Side-chain replacements in an antibody Fv against a Rickettsia felis TPR repeat protein

The target was a TPR repeat family protein from Rickettsia felis, possibly a single domain of it: MIKYLRFLFAAFLSIIAPISKAEINSNTVSYIDYVDEANKLYKSGQYSLALEAVNKAIHLDSDNSLLYNLKGIILCRSDHANLGLEAFNKAIELNPNDLSFYSNKGMALAQLGKYDLALEVINKALELDPKNSDAQRVKRLLIQKLGN

The starting design was this antibody Fv: VH: DVQLQESGPSLVKPSQTLSLTCSVTGDSNSLGGWSWIRKFPGNRLEYMGYVDYRGKPYYNPSLKSRISITRDTSKNQYYLDLNSVTTEDTATYYCANRALTYWGQGTLVTVSA VL: DIVLTQSPATLSVTPGNSVSLSCRASQSVDDYLHWYQQKSHESPRLLIKFANKLESGIPSRFSGSGSGTDFTLSINSVETEDFGMYFCQQRKSDPLTFGGGTKLEIK

This is the structural model for those sequences.
């Protein structure tokens, strides 16, 4: 028992030292290849495979808000806007200052027919950058939908 | 879809800085960033480094003190600077995306007195 | 750095025959190994990614196998357009490294 605990502790210390050197090497390239694969699959309309590839990228770099935004886009284009909304919410959680995440969330809500909620999200984006032309355009479209 | 084109001098003197530009056109703002690769006489390929989507570089340790990779996203251009060149830096230089799935046509740079 | 050793250095083949090219890594790269083709006066072209996944637009006569340290690129029924250089590349850790290449030439 004690010799196994000492072995585990020694192995842990050995792992910590090489991990701090190897951390840069193990994370830097692999998720990029899955992002490239996901983009190609998405452009060819193979959304199920694109989703699988972006999930592999997320597994390798789970704190990268842009990967969740990509996942949300794929899900919305494959008619899974509810799941897309969850992915955009995760992107916003990781980086609350990126306007594109709010614009994409608004578009997902609009795809679900939730125009009031979409307008709230777009107004939030415009609080961050009142001059953003894409968000203003989306806001005008939402107001048109609500006014009829 | 993505097209890359290297530009810069074809002849550089020893001890000078080799400076190349990569111009990117088409439908790609890669999350991964952009890379530089060179091919020496004799067909040996060397990965030189990249600049990522945040503008942070990675450099091959073999080049670390001499290399700089930067970007101008407003022009969609990426730059390689290699300082203190010698004749051993004679190679064909390629820019590519970081996944190395899109490559420029390459530009031969000769380092000669 | 992870060293990739390709063999043979040169492979002569008559069109219509099949060949296998070897790539050995100095340490495990799992399946993070890609294969490139480079013909004279052209840029490298990706053939196989992740050891065995054929890139879009690449003929099905190309295939890859292996994992860890030993990898093989196979070309079934070589065509005249297939002659040129072939490189393996590991993508497990920085710096990315290439093998020394195999020249495929007409017999």
């Amino acid at each position: 028992m004690i010799k196994y605990l000492r072995f585990l502790f020694a192995a842990f210390l050995s792992i910590i030292a090489p991990i701090s050197k190897a951390e840069i090497n193990s994370n830097t390239v692999s998720y990029i290849d899955y992002v490239d694969e996901a983009n190609k699959l998405y452009k060819s309309g193979q959304y199920s495979l694109a989703l699988e590839a972006v999930n592999k990228a997320i597994h390798l770099d789970s704190d990268n808000s842009l990967l969740y935004n990509l996942k949300g886009i794929i899900l919305c284009r494959s008619d899974h806007a509810n799941l897309g909304l969850e992915a955009f919410n995760k992107a916003i959680e990781l980086n609350p200052n990126d306007l594109s995440f709010y614009s994409n969330k608004g578009m997902a809500l609009a795809q679900l027919g939730k125009y009031d909620l979409a307008l709230e999200v777009i107004n939030k984006a415009l609080e961050l950058d009142p001059k953003n032309s894409d968000a203003q355009r989306v806001k005008r479209l939402l107001i048109q939908k609500l006014g009829n | 879809d993505v097209q890359l084109q290297e530009s810069g001098p074809s002849l550089v003197k020893p001890s000078q800085t080799l400076s190349l530009t990569c111009s990117v056109t088409g439908d790609s703002n890669s999350l991964g960033g952009w890379s530089w690769i060179r091919k020496f006489p004799g067909n040996r390929l060397e990965y030189m480094g990249y600049v990522d989507y945040r503008g942070k570089p990675y450099y091959n340790p073999s080049l670390k003190s001499r290399i700089s990779i930067t970007r101008d996203t407003s022009k969609n251009q990426y730059y390689l600077d290699l300082n203190s060149v010698t004749t051993e830096d004679t190679a064909t230089y390629y820019c590519a995306n970081r996944a190395l799935t899109y490559w420029g046509q390459g530009t031969l740079v000769t380092v000669s007195a | 750095d992870i060293v990739l050793t390709q063999s043979p250095a040169t492979l002569s083949v008559t069109p219509g025959n099949s060949v296998s090219l070897s790539c050995r890594a100095s340490q495990s790269v799992d399946d993070y190994l890609h294969w490139y083709q480079q013909k004279s006066h052209e840029s490298p072209r990706l053939l196989i990614k992740f050891a065995n996944k054929l890139e879009s637009g690449i003929p099905s006569r190309f295939s890859g196998s292996g994992s860890g340290t030993d990898f093989t690129l196979s070309i079934n029924s070589v065509e005249t357009e297939d002659f040129g250089m072939y490189f393996c590349q590991q993508r497990k850790s920085d710096p990315l490294t290439f093998g020394g290449g195999t020249k495929l030439e007409i017999k």

All structures and outcomes here came from computational prediction and assessment of the interface, with nothing measured. Numbering is sequential along each chain. Binder residues are marked VH or VL, and unmarked residues belong to the target.

The Fv began against a mostly helical patch. VH Leu31 lay against Val35 and Leu66, VH Tyr53 against Leu66, and VH Arg98 against Ile32. VH Ala99 and VH Thr101 met Asp36, the threonine through a hydrogen bond. VL Tyr32 rested on Ser30, and VL Phe50 on Asp33 and Tyr34. Salt bridges joined VH Asp27 to Lys43, VL Glu55 to Lys40 and VL Arg91 to Asp33. Each trial was compared with the parent, meaning the best design up to then.

Trial 1. Tryptophan in place of VL Lys49, with glutamate in place of VL Asp94, was, as I read it, a loss for predicted binding. The framework lysine had sat near the similarly charged Lys40, whereas tryptophan lay against Asp33, Tyr34 and Glu37 in a shifted pose. Either acid at VL 94 only grazed Val29. These contacts did not explain the loss.

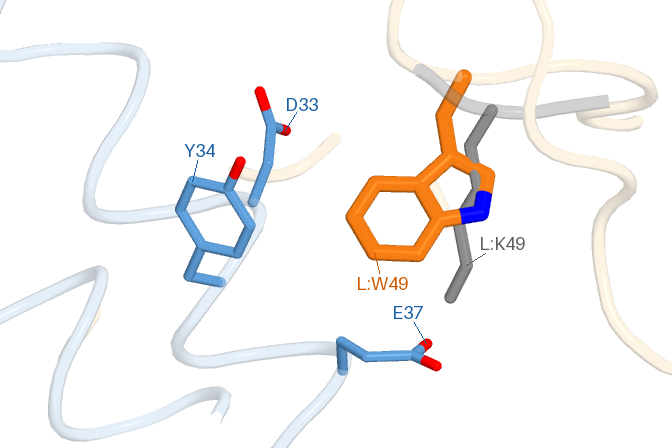
Tryptophan in place of VL Lys49 near Asp33, Tyr34 and Glu37, with the old side chain gray, the new one orange and target residues blue. Dashes in these pictures mark polar contacts in a single prediction; the text follows the consensus of the predictions, so the two can differ.

Trial 2. Proline in place of VH Ser30 gave a better predicted binder and became the parent. This CDR-H1 serine had no lasting contact, and proline only brushed Leu66. The pose moved, however, so that VH Leu31 reached Leu67 and VH Arg98 hydrogen-bonded to target Ser30. Proline restricts the backbone and may have helped by shaping the loop.

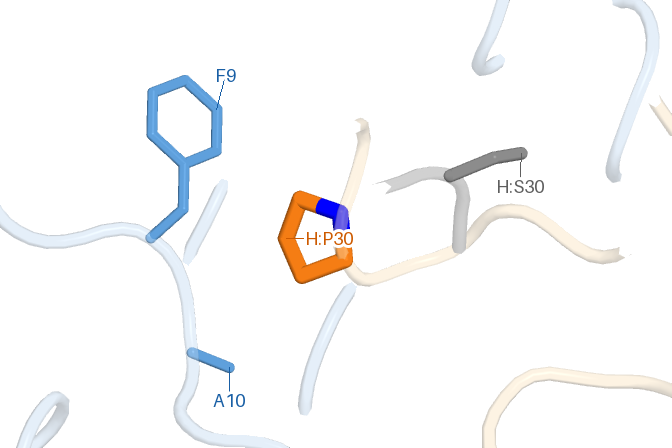
Proline in place of VH Ser30, with the old binder laid onto the new pose and target Phe9 and Ala10 shown.

Trial 3. Leucine in place of VH Tyr59, with histidine in place of VL Tyr32, showed a large loss in computed affinity. The parent's CDR-L1 tyrosine packed against Val29 and Tyr34, while histidine merely skimmed Ser30 and Tyr34. Leucine dropped a faint contact with Glu23. The Fv resettled with new polar contacts, but VH Arg98 lost its hydrogen bond to Ser30 and VH Thr101 its hold on Asp36.

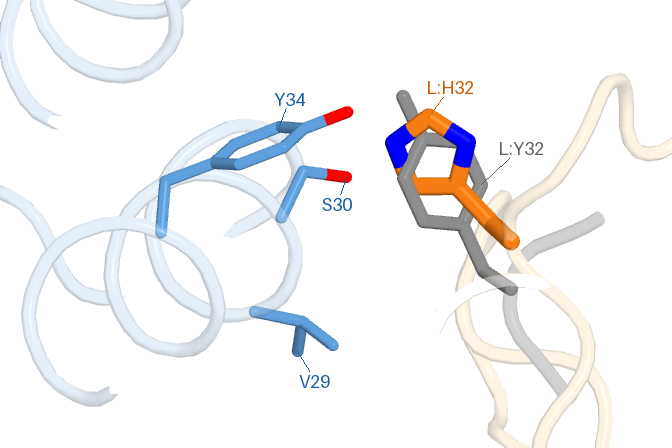
Histidine in place of VL Tyr32, with target Val29, Ser30 and Tyr34.

Trial 4. Serine in place of VH Ala99, with leucine in place of VL Phe50, sharply reduced predicted affinity. The CDR-H3 alanine had rested on Asp36 and the CDR-L2 ring on Asp33 and Tyr34. The variant could not be placed reliably, so its contacts were unknown, and either replacement could have been responsible.

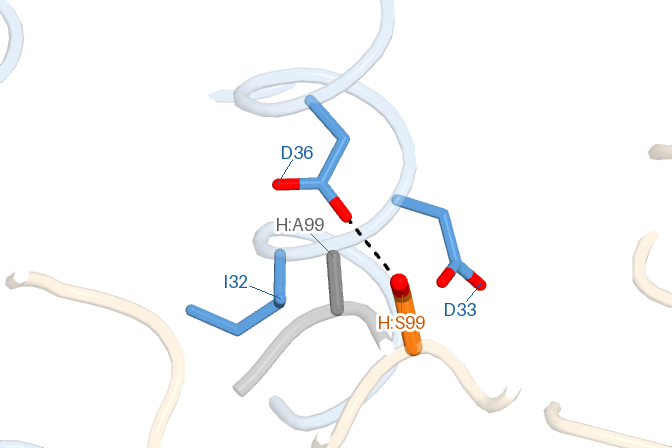
Serine in place of VH Ala99, with target Ile32, Asp33 and Asp36.

Trial 5. Glutamate in place of VH Asp27, with arginine in place of VL Tyr32, was unfavorable for modelled binding. Glutamate kept the charge but lost the salt bridge to Lys43, so reach may have mattered. Arginine traded the tyrosine's packing for glancing contacts with Ser30, Tyr34 and Leu60. In the altered pose, VH Arg98 also lost its bond to Ser30.

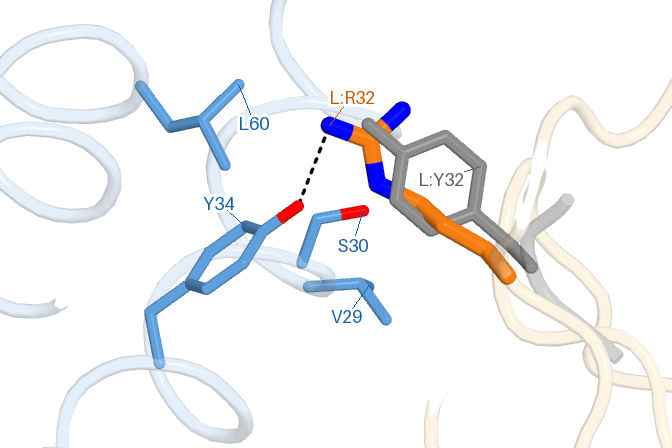
Arginine in place of VL Tyr32, with target Val29, Ser30, Tyr34 and Leu60.

Trial 6. Here is what aspartate in place of VH Asn29 did: it lowered predicted affinity. The neutral CDR-H1 amide had lightly touched Val35 and Asn39. Aspartate, nearly the same size, brought a negative charge close to Asp36, making repulsion the likely cause.

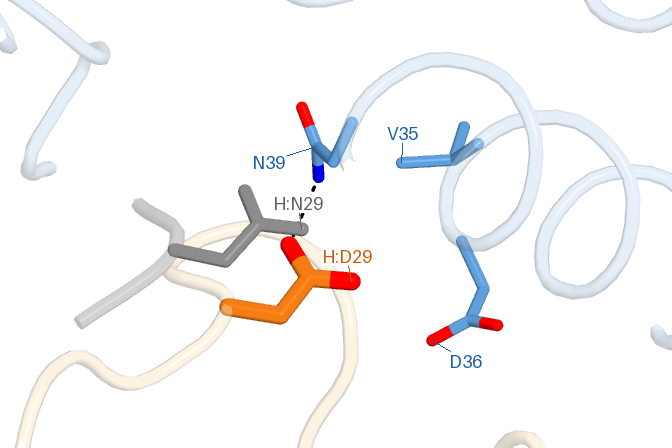
Aspartate in place of VH Asn29, with target Val35, Asp36 and Asn39.

Trial 7. Leucine in place of VH Gly32, with valine in place of VL Phe50, amounted to a large loss for predicted binding. No dependable pose emerged. The glycine had just reached Ile32, perhaps leaving little room for a side chain, and valine probably could not cover Asp33 and Tyr34 as the ring had. The two effects could not be separated.

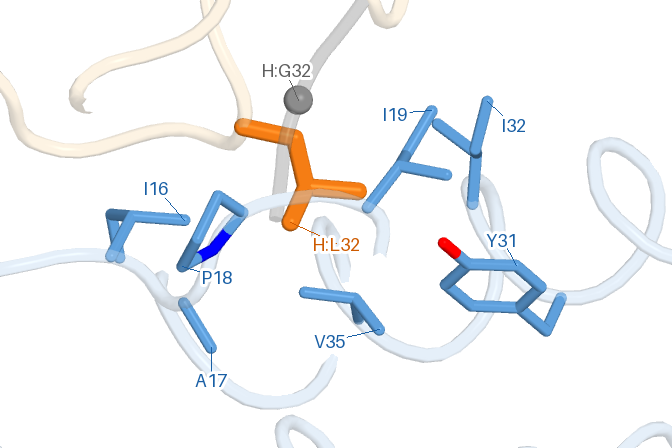
Leucine in place of VH Gly32, with target residues including Tyr31, Ile32 and Val35.

Trial 8. Methionine in place of VL Arg91, with glycine in place of VL Asp94, gave a much worse predicted binder. The arginine had packed against Asp33 and paired with its charge, while the aspartate only brushed Ser26 and Asn27. The variant's pose was uncertain. I would suspect the missing salt bridge, although glycine could also have loosened CDR-L3.

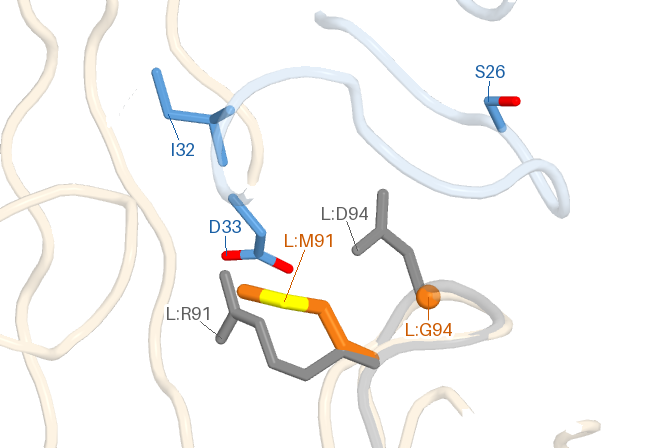
Methionine in place of VL Arg91 and glycine in place of VL Asp94, laid onto the parent's pose, with target Ser26, Ile32 and Asp33.

Trial 9. Valine in place of VH Tyr102, with glutamine in place of VL Phe50, produced a large drop in computed affinity. The pose moved, and valine gave up the tyrosine's slight contact with Lys40. Glutamine only grazed Tyr34, where phenylalanine had covered both it and Asp33. A flexible polar chain was plausibly a poor substitute for a flat ring.

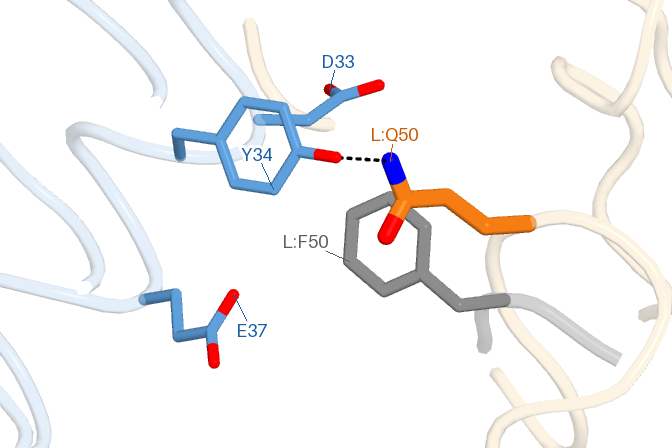
Glutamine in place of VL Phe50, with target Asp33, Tyr34 and Glu37.

Trial 10. Leucine in place of VL Tyr32 greatly reduced predicted affinity. Leucine settled on Ser30 instead of Val29 and Tyr34, and VH Arg98 lost its hydrogen bond to that serine. Fresh packing of VH Tyr102 on Lys40 and VL Leu96 on Val29 did not compensate. As this replacement came alone, it suggested that hydrophobicity could not stand in for the tyrosine's shape or hydroxyl.

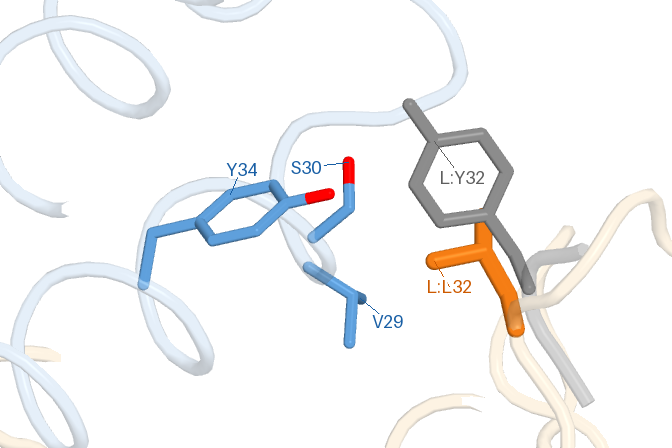
Leucine in place of VL Tyr32, with target Val29, Ser30 and Tyr34.

Trial 11. Serine in place of VH Tyr53, with glutamine in place of VH Pro57, had an unfavorable effect on modelled binding. CDR-H2 lost both the ring's packing on Leu66 and a backbone-to-backbone hydrogen bond between the proline and Ile24. As the Fv shifted, VH Leu31 also left Leu67, so thinner coverage of the two target leucines probably contributed.

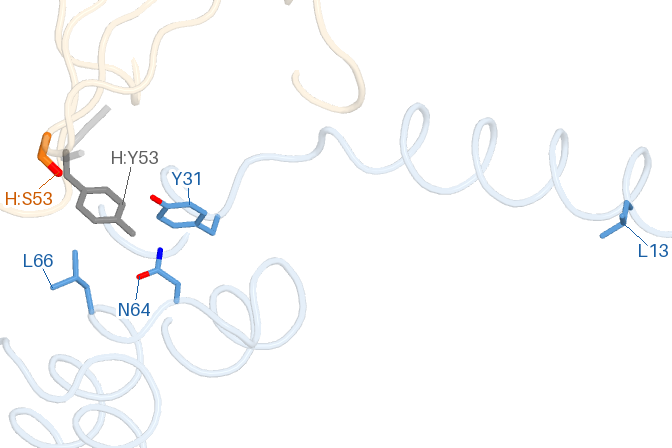
Serine in place of VH Tyr53, with target Leu13, Tyr31, Asn64 and Leu66.

Trial 12. Serine in place of VH Thr101, with histidine in place of VL Ser93, raised predicted affinity, and both were carried forward. The smaller CDR-H3 side chain kept the hydrogen bond to Asp36 and added one to Lys40, while histidine lost a faint contact with Asn27. In the new pose VH Tyr102 packed against Lys40 and VL Lys49 no longer sat near that charge, though VL Glu55 approached Asp36. The extra hydrogen bond was a plausible cause, but was never isolated.

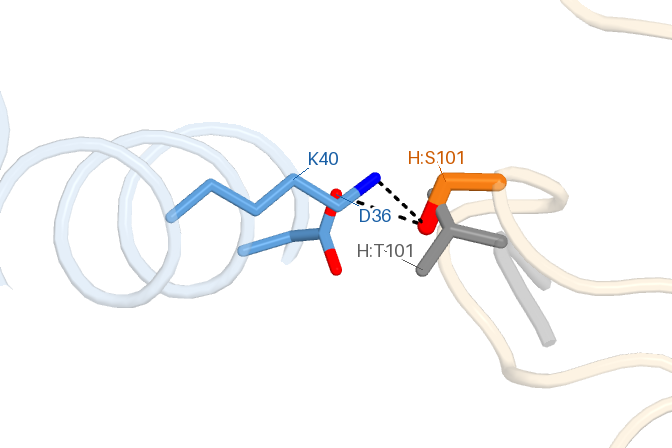
Serine in place of VH Thr101, with target Asp36 and Lys40.

Trial 13. Leucine in place of VH Asn29, with tryptophan in place of VH Tyr53, was, to my eye, a loss for predicted binding. In this parent the asparagine hydrogen-bonded to Asn39, which leucine could only lean against. Tryptophan retained Leu66 and added Ala17, but VH Leu31 lost Leu67. The added bulk apparently did not repay those losses.

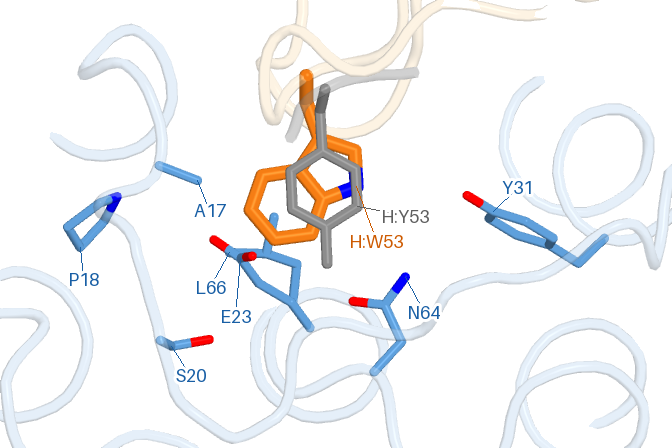
Tryptophan in place of VH Tyr53, with target residues including Ala17, Tyr31 and Leu66.

Trial 14. Threonine in place of VH Tyr58, with tryptophan in place of VL Phe50, gave a better predicted binder and became the parent. Tryptophan preserved the packing on Asp33 and Tyr34 and extended it to Glu37, which VL Lys53 also met as the pose adjusted. Neither residue at VH 58 held a steady contact. That pointed toward the larger ring, though an indirect contribution from threonine remained possible.

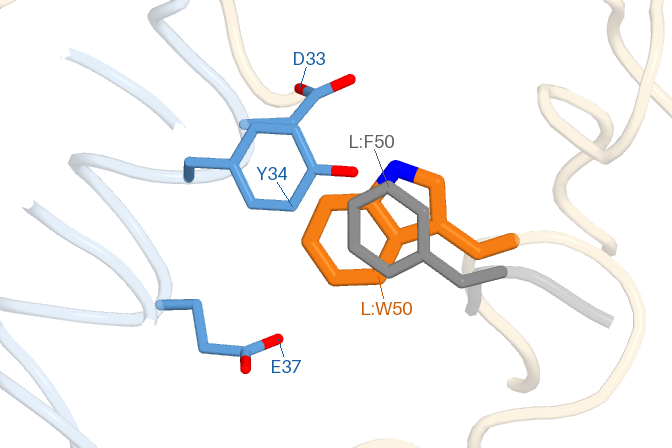
Tryptophan in place of VL Phe50, with target Asp33, Tyr34 and Glu37.

Trial 15. Isoleucine in place of VH Tyr53 showed a large loss in computed affinity. Isoleucine failed to keep the contact with Leu66. The pose changed, taking VH Leu31 off Leu67 and breaking the bond from VH Arg98 to Ser30, although VL His34 gained Asp33. The shorter, branched side chain probably lacked the ring's reach.

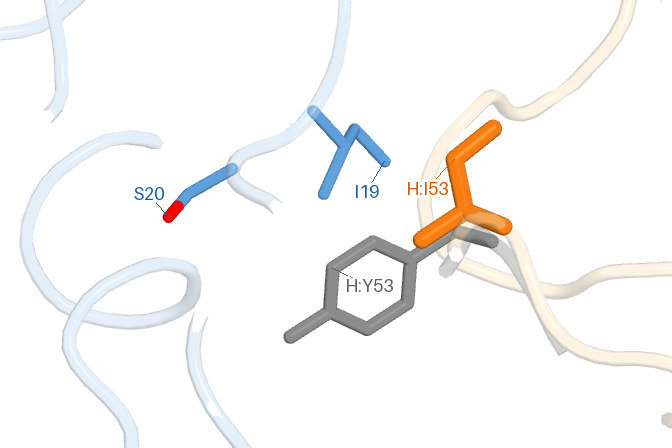
Isoleucine in place of VH Tyr53, with the old binder laid onto the new pose and target Ile19 and Ser20 shown.

Trial 16. Tyrosine in place of VH Ser101, with asparagine in place of VL Lys92, severely reduced predicted affinity. The serine had bonded to Asp36 and Lys40, whereas the lysine only skimmed Thr28 and Val29. Tyrosine may have been too large to put its hydroxyl in the same spot, but there was no trustworthy pose to check.

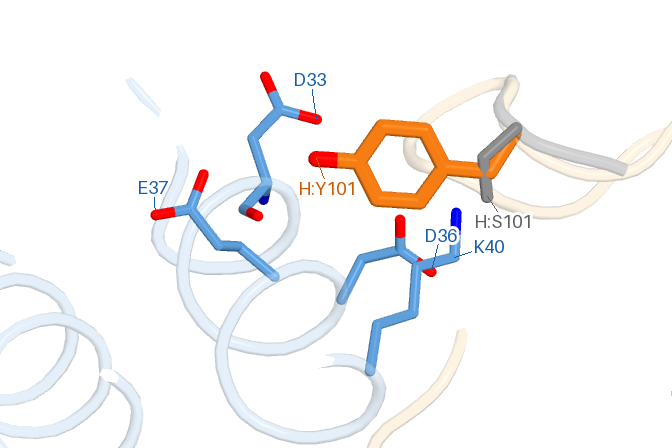
Tyrosine in place of VH Ser101, laid onto the parent's pose, with target Asp33, Asp36, Glu37 and Lys40.

Trial 17. Histidine in place of VH Arg98, with leucine in place of VH Ser101, was strongly unfavorable for modelled binding. The arginine had bonded to Ser30 and lain against Ile32, which the shorter histidine might not manage, and leucine had no hydroxyl for Asp36 or Lys40. The complex could not be modelled with confidence, leaving both explanations open.

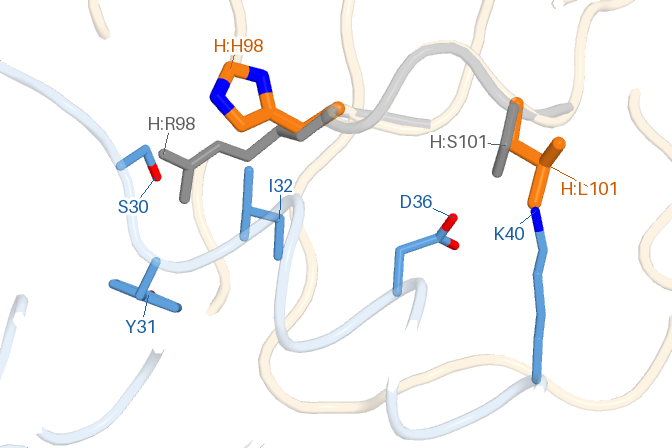
Histidine in place of VH Arg98 and leucine in place of VH Ser101, laid onto the parent's pose, with target Ser30, Ile32, Asp36 and Lys40.

The best design came from trial 14 and combined VH Pro30, VH Thr58, VH Ser101, VL Trp50 and VL His93. It was predicted to bind far better than the starting Fv, with a confidently modelled interface.

Its sequence was: VH: DVQLQESGPSLVKPSQTLSLTCSVTGDSNPLGGWSWIRKFPGNRLEYMGYVDYRGKPTYNPSLKSRISITRDTSKNQYYLDLNSVTTEDTATYYCANRALSYWGQGTLVTVSA VL: DIVLTQSPATLSVTPGNSVSLSCRASQSVDDYLHWYQQKSHESPRLLIKWANKLESGIPSRFSGSGSGTDFTLSINSVETEDFGMYFCQQRKHDPLTFGGGTKLEIK

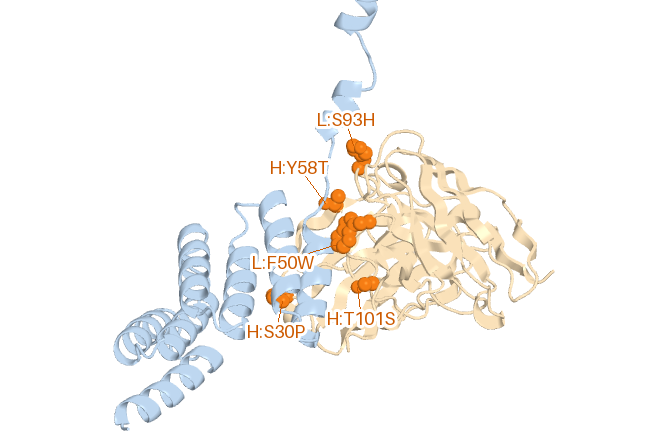
The whole final complex, with the target pale blue, the binder pale orange and side chains that differ from the start as orange spheres.

Overall, the predictions favored matching the charges along the target helix. VL Arg91 paired with Asp33, VL Lys49 and VL Lys53 with Glu37, VL Glu55 with Lys40, and VH Asp27 with Lys43. Around Asp36 they favored compact, neutral residues in VH Asn97, VH Ala99 and VH Ser101, with VH Asn29 bonding to nearby Asn39.

They also favored aromatic packing, with VL Tyr32 on Val29, VH Tyr53 on Leu66 and a broad ring at VL 50 across Asp33, Tyr34 and Glu37. Proline was preferred at VH 30, next to the VH Leu31 that covered Val35, Leu66 and Leu67, while the long VH Arg98 spanned Ser30 and Ile32.

The clearest things to avoid, from single replacements, were aliphatic substitutes for those two tyrosines and an acid at VH 29. Removing the ring at VL 50, adding bulk at VH 101 and replacing either interface arginine were also disfavored, though that evidence came only from paired replacements.